User: The target is a Barstar family protein from Paracoccus.

Target sequence: MTNSLVTIDGDAIPSWQAFHDTFSTKLGFPDFYGRNMDAWIDCMSSLGDADGGLTSVHLAPGEVLTIRVTDQKALQDRHPDIWAGLVDGAAFVNWRAIESGNRALIALAYHD

Starting minibinder: GEHLYLAFPAGDTREALEAFFQKMAKDLLRRLERNGITDPEEQALRVERRREKFDPIADFVLAQQ

Predicted complex (target, then binder):
Amino acid sequence: MTNSLVTIDGDAIPSWQAFHDTFSTKLGFPDFYGRNMDAWIDCMSSLGDADGGLTSVHLAPGEVLTIRVTDQKALQDRHPDIWAGLVDGAAFVNWRAIESGNRALIALAYHD
Amino acid sequence: GEHLYLAFPAGDTREALEAFFQKMAKDLLRRLERNGITDPEEQALRVERRREKFDPIADFVLAQQ
Repeated sequence: MTNSLVTIDGDAIPSWQAFHDTFSTKLGFPDFYGRNMDAWIDCMSSLGDADGGLTSVHLAPGEVLTIRVTDQKALQDRHPDIWAGLVDGAAFVNWRAIESGNRALIALAYHD
Repeated sequence: GEHLYLAFPAGDTREALEAFFQKMAKDLLRRLERNGITDPEEQALRVERRREKFDPIADFVLAQQ
């Protein structure tokens, strides 16, 4: 896999169930995925681990996964808890990586 | 237009950034305990090292306000 971009449609996420469906499908989380943000953080933290079994997408050294969010304002306005969860979860993954001496793994792309 | 953001905590106040750090510190302590690192002085040192990396970036975020 050489693709370092995943696009999610903010209009297609009306619930936490849809959030977890979207990410587990697009990034290949395992069948036992716990469908909560702690589990999301664990799965996403494994992006830099080519031997990990928690995602089907793996980043080369120095590569960043860009999460492009279309219709971000609609997501934020309608479901501010989900938007904040995505932002805080991604930030948590990045800080966990940085604290371990590694580079940040996740960037967000959206219109403002 | 569309912009690229390195992911930062959603809140951009000092209070929100501190709350985020405290969540990270709790997560760190749980992982240390799970791995048998229970000495309070060692735990405090590990949290302090994380604080040293976090605070300059938090200060940068606050300066953008």

All structures and binding effects here are computational predictions, not laboratory measurements.

Does the binder mutant Glu2Asp + Phe20Met hold on to the target more tightly?

Expert: Seemingly not; its predicted grip loosens. Glu2, on the binder's strand, forms a salt bridge with target Arg68, while Phe20, in its first helix, rests against target Ala91, Phe92 and Trp95. Aspartate has less reach and methionine lacks a flat ring, so either could cost contact, but the mutant has no reliable pose to check.

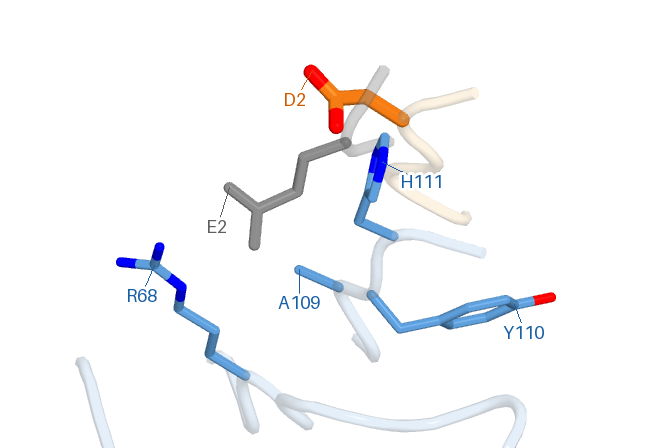
Glu2Asp near target Arg68, Tyr110 and His111, with the old side chain gray, the new one orange and target residues blue. Only one of the repeated predictions is pictured each time, with dashes for its possible hydrogen bonds; the text goes by what most predictions agree on, which may be fewer bonds.

User: Does Ala7Pro + Lys23Arg weaken or strengthen the association?

Expert: It is predicted to strengthen it, and becomes the running best. In the loop after the binder's strand, Ala7 touched target Ala90; Pro7 also reaches Ala91, Ala107 and Leu108, and its backbone hydrogen-bonds to Asn94. In the first helix, Lys23 only grazed target Phe92, whereas Arg23 lies against it and forms a salt bridge with Asp88. A stiffer loop and a better-placed charge could both help, despite the loss of binder Glu2's salt bridge.

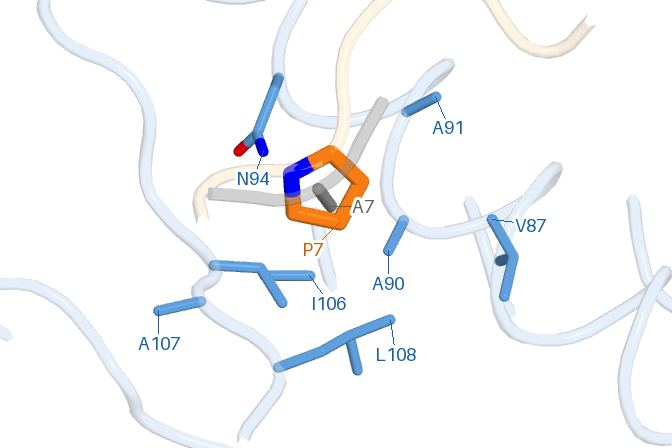
Ala7Pro with target Ala90, Ala91, Asn94, Ala107 and Leu108.

User: Would Leu4Lys + Pro7Gly hurt the binder's grip?

Expert: Yes, predicted binding weakens, and no dependable pose emerges. Leu4, on the binder's strand, only brushes target Thr66 and Ala107 through Ala109, a largely nonpolar surface that may not welcome a charge. Glycine removes Pro7's ring, probably sacrificing both packing and loop stiffness.

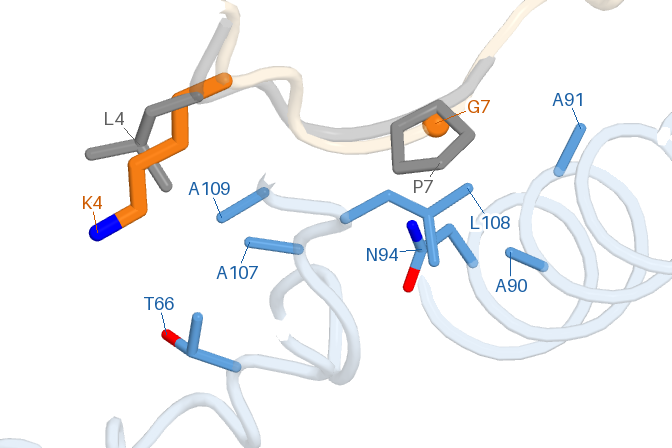
Pro7Gly and Leu4Lys with target Thr66, Ala90, Ala91, Asn94 and Ala107 through Ala109.

User: Does Leu4Tyr + Ala10Val leave binding intact?

Expert: Yes, essentially untouched in the prediction, so the running best stays. Tyr4 settles against target Thr66 and Ala107 more firmly than leucine did. In the binder's loop, however, Val10 gives up alanine's contact with target Asp88, and Leu6 leaves target Ala104. The gains and losses may cancel.

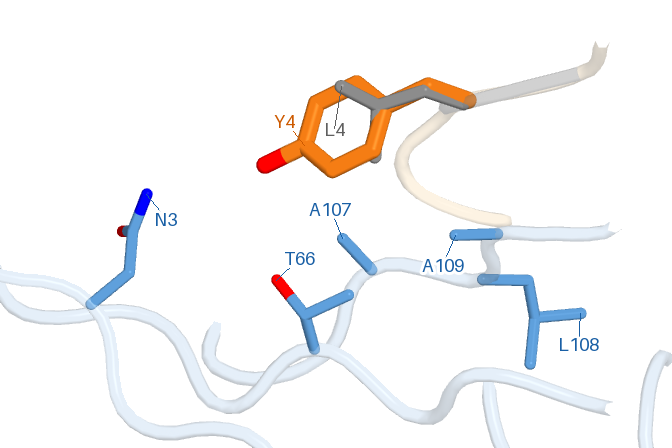
Leu4Tyr with target Thr66 and Ala107 through Ala109.

User: Predict the consequence of Arg23Ile + Phe54Ile for target engagement.

Expert: Probably much weaker engagement, with no trustworthy pose. Isoleucine cannot reproduce binder Arg23's salt bridge with target Asp88. In the binder's second helix, it also replaces the Phe54 ring that leans on target Trp95 with a shorter, branched group. Either loss could matter.

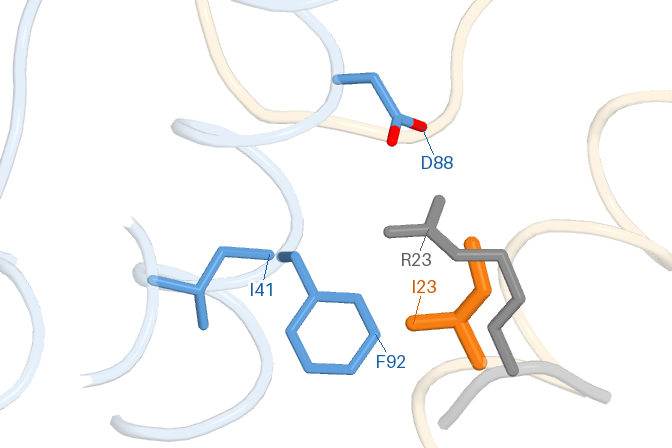
Arg23Ile, laid onto the earlier design's pose, with target Ile41, Asp88 and Phe92.

User: Rank Tyr5Val + Phe54Ile against the running best: which binds more strongly?

Expert: The running best, by prediction. Binder Tyr5 pairs its backbone with target Leu108 and lays its ring against Leu108 and Tyr110. Valine suits a strand but covers less surface, and position 54 again loses its ring beside target Trp95. The mutant's placement is uncertain, so lost packing is only an inference.

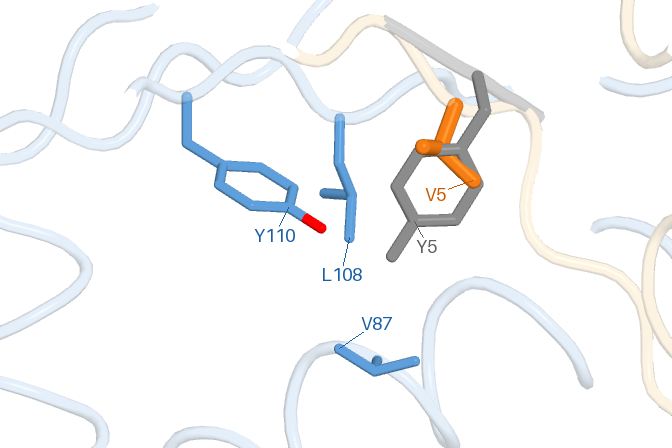
Tyr5Val with target Val87, Leu108 and Tyr110.

User: Does Leu4Ile + Arg23His hold on to the target more tightly?

Expert: Seemingly not; the modelled grip loosens and the pose is unresolved. Isoleucine keeps the binder's lightly engaged position 4 nonpolar. Histidine is shorter than arginine and mostly neutral, so it is unlikely to preserve the salt bridge to target Asp88, though the two effects cannot be separated.

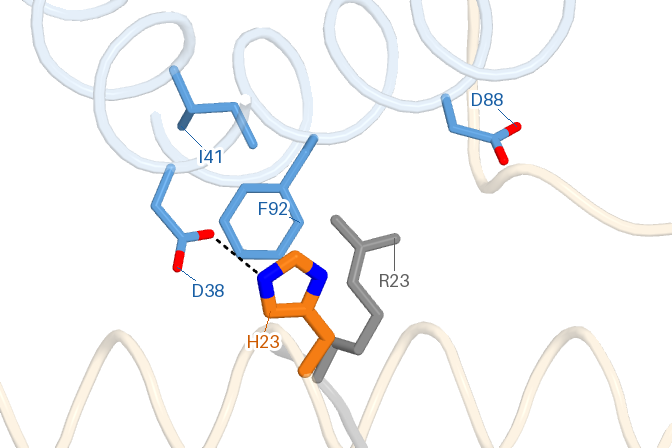
Arg23His with target Asp38, Ile41, Asp88 and Phe92.

User: Does Tyr5Phe + Ile57Tyr weaken or strengthen the association?

Expert: It strengthens it greatly in the prediction, making this the running best. Binder Phe5 keeps the backbone pairing and packing with target Leu108 but no longer touches Tyr110. In the second helix, Tyr57 takes over isoleucine's contact with target Trp95, perhaps offering the indole a broader face. The contacts do not explain so large a gain: binder Pro7 loses target Ala107, Phe20 loses Trp95, and Arg31 loses a salt bridge with Glu99.

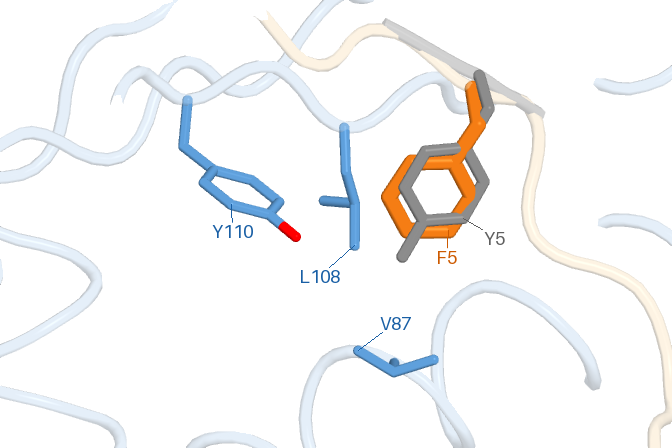
Tyr5Phe with target Val87, Leu108 and Tyr110.

User: Would Phe5Tyr + Arg50Gln hurt the binder's grip?

Expert: Yes, it is expected to weaken binding. Binder Tyr5 regains contact with target Tyr110, while Gln50, in the second helix, trades arginine's salt bridge with target Glu99 for a hydrogen bond. The lost charge pairing is a plausible cause, but the restored hydroxyl could also be unfavorable.

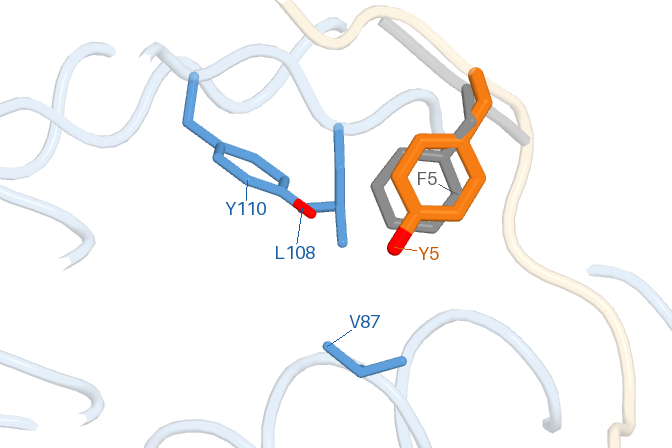
Phe5Tyr with target Val87, Leu108 and Tyr110.

User: Does His3Trp + Arg23Lys leave binding intact?

Expert: No, it severely impairs predicted binding. On the binder's strand, Trp3 keeps histidine's hydrogen bonds to target Tyr110 and Asp112, but its packing moves from Tyr110 to Asp112. Lys23 still touches target Phe92, which is arginine's only steady partner in the running best, and binder Met24 loses target Arg96. These modest shifts hardly account for the drop.

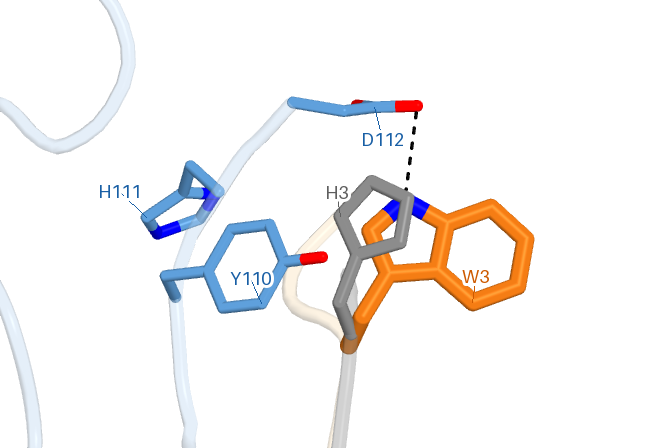
His3Trp with target Tyr110, His111 and Asp112.

User: Predict the consequence of Phe8Tyr + Phe20Leu for target engagement.

Expert: Probably far weaker engagement. Phe8, in the binder's loop, nestles against target Asn94, Trp95 and Ile98; Tyr8 keeps Asn94 but swaps the other two for Ala104. Leu20 makes no lasting contact where phenylalanine met target Ala91 and Phe92. Together these suggest a nonpolar patch left poorly covered, perhaps because the hydroxyl fits badly and leucine falls short.

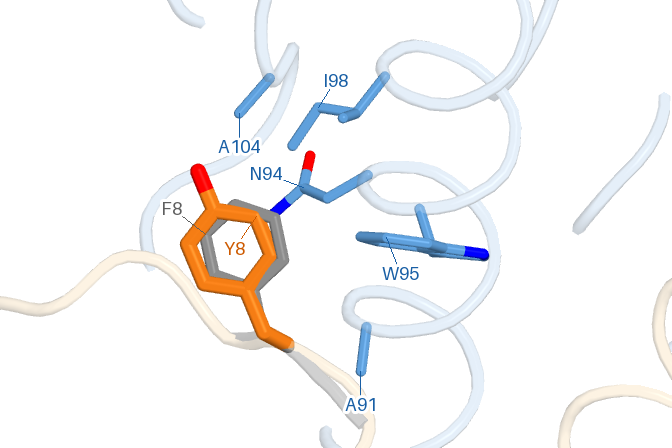
Phe8Tyr with target Ala91, Asn94, Trp95, Ile98 and Ala104.

User: Rank His3Tyr + Arg23Tyr against the running best: which binds more strongly?

Expert: The running best is predicted to bind much more strongly. Binder Tyr3 retains the pairing and packing with target Tyr110 but loses the hydrogen bond to Asp112. Tyr23 stays on target Phe92 and adds a hydrogen bond to Asp38. Losing a positive charge near the target's aspartates may contribute, but that cannot be the whole story at position 23, since the lysine mutant also fares badly.

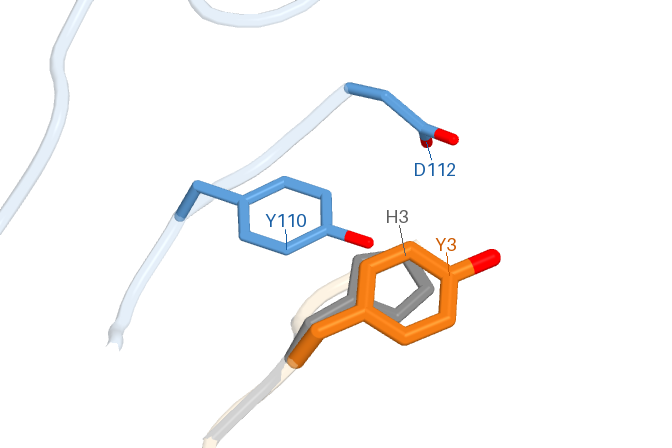
His3Tyr with target Tyr110 and Asp112.

User: Does Phe20Leu + Arg23Tyr hold on to the target more tightly?

Expert: Seemingly not; its predicted grip loosens sharply, and no convincing pose remains. Both positions face target Phe92 from the binder's first helix, so replacing them together may undermine that helix's seating. Each mutation has appeared in another much weaker mutant, though never alone.

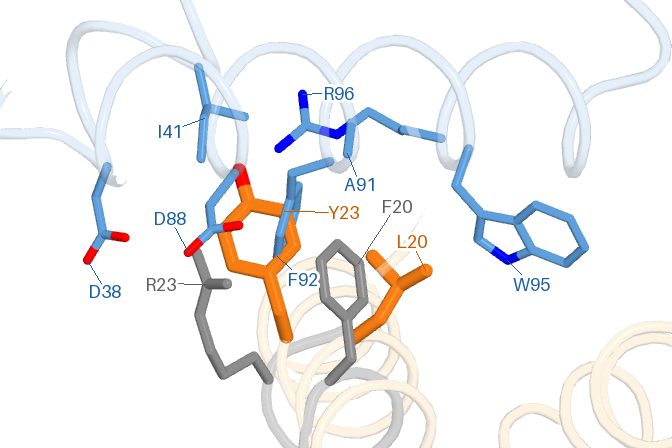
Arg23Tyr and Phe20Leu, laid onto the earlier design's pose, with target Asp38, Asp88, Ala91 and Phe92.

User: Does Pro7Tyr + Phe20Lys weaken or strengthen the association?

Expert: It weakens it greatly in the model, and the binder shifts position. Tyr7 touches target Ala104, abandoning proline's contacts with Ala90, Ala91, Asn94 and Leu108. Lys20 leaves target Ala91 and Phe92 for a salt bridge with Asp88, and binder Arg50 gains one with Asp38. The new charge pairs apparently cannot replace snug nonpolar packing.

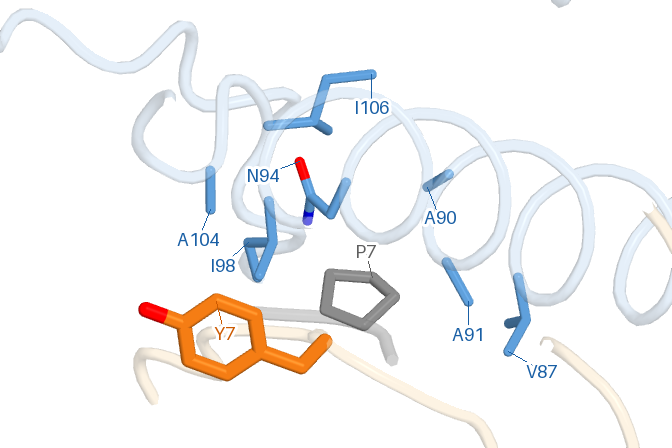
Pro7Tyr with target Ala90, Ala91, Asn94 and Ala104.

User: Would Leu4Phe + Tyr57Met hurt the binder's grip?

Expert: Yes, predicted binding falls steeply. Binder position 4 trades target Ala109 for Thr66 and Ala107, and Leu6 loses target Ala104. Met57 still touches target Trp95, but without a ring. Similar changes around position 4 came with little effect in the Leu4Tyr mutant, so suspicion falls on losing Tyr57, although that was a different background.

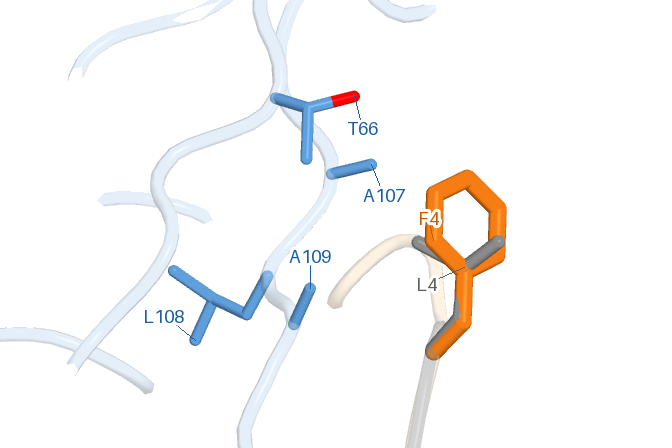
Leu4Phe with target Thr66 and Ala107 through Ala109.

User: Does Gly1Ser + Leu6Tyr leave binding intact?

Expert: Yes, predicted binding is about the same, and neither mutation is carried forward. At the binder's tip, Ser1 keeps the backbone pairing with target Asp112 but loses glycine's other hydrogen bond to it. In the loop, Tyr6 retains leucine's contacts with target Ala104 and Ala107 and adds Val64, suggesting room for a larger side chain.

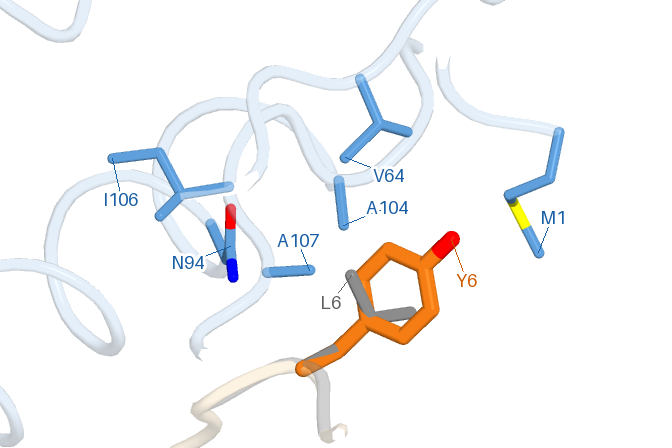
Leu6Tyr with target Val64, Ala104 and Ala107.

User: Which design is best overall, and what does this target want from a binder?

Expert: The best carries Tyr5Phe + Ala7Pro + Lys23Arg + Ile57Tyr. It is predicted to bind far better than the start, with a confidently modelled interface.

Final sequence: GEHLFLPFPAGDTREALEAFFQRMAKDLLRRLERNGITDPEEQALRVERRREKFDPYADFVLAQQ

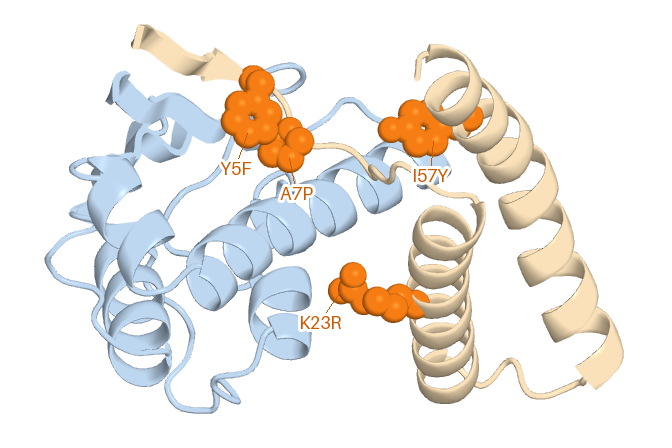
The whole final complex, with the target pale blue, the binder pale orange and side chains that differ from the start as orange spheres.

The predictions favor a binder strand whose backbone pairs with target Leu108, Tyr110 and Asp112, with His3 hydrogen-bonding to Asp112 and Phe5 resting on Leu108. In the following loop, they favor compact, rigid Pro7 against target Ala90 and Ala91, and Phe8 against Trp95 and Ile98.

On the binder's helices, they favor nonpolar cover for the target's exposed aromatics: Phe20 on Phe92, Phe54 and Tyr57 on Trp95, and Met24 on both. Around that patch, they favor Arg23 beside target Phe92 and complementary charges, with binder Asp27 meeting target Arg96 and binder Arg50 meeting target Glu99.

Binder positions 1, 4, 6 and 10 tolerate some substitutions without predicted gain. The predictions discourage removing the rings at 20, 54 or 57, replacing Pro7 or Arg23, enlarging His3, adding a hydroxyl to Phe8, or neutralizing Arg50. Because every mutation comes paired with another, each single-position preference remains an inference.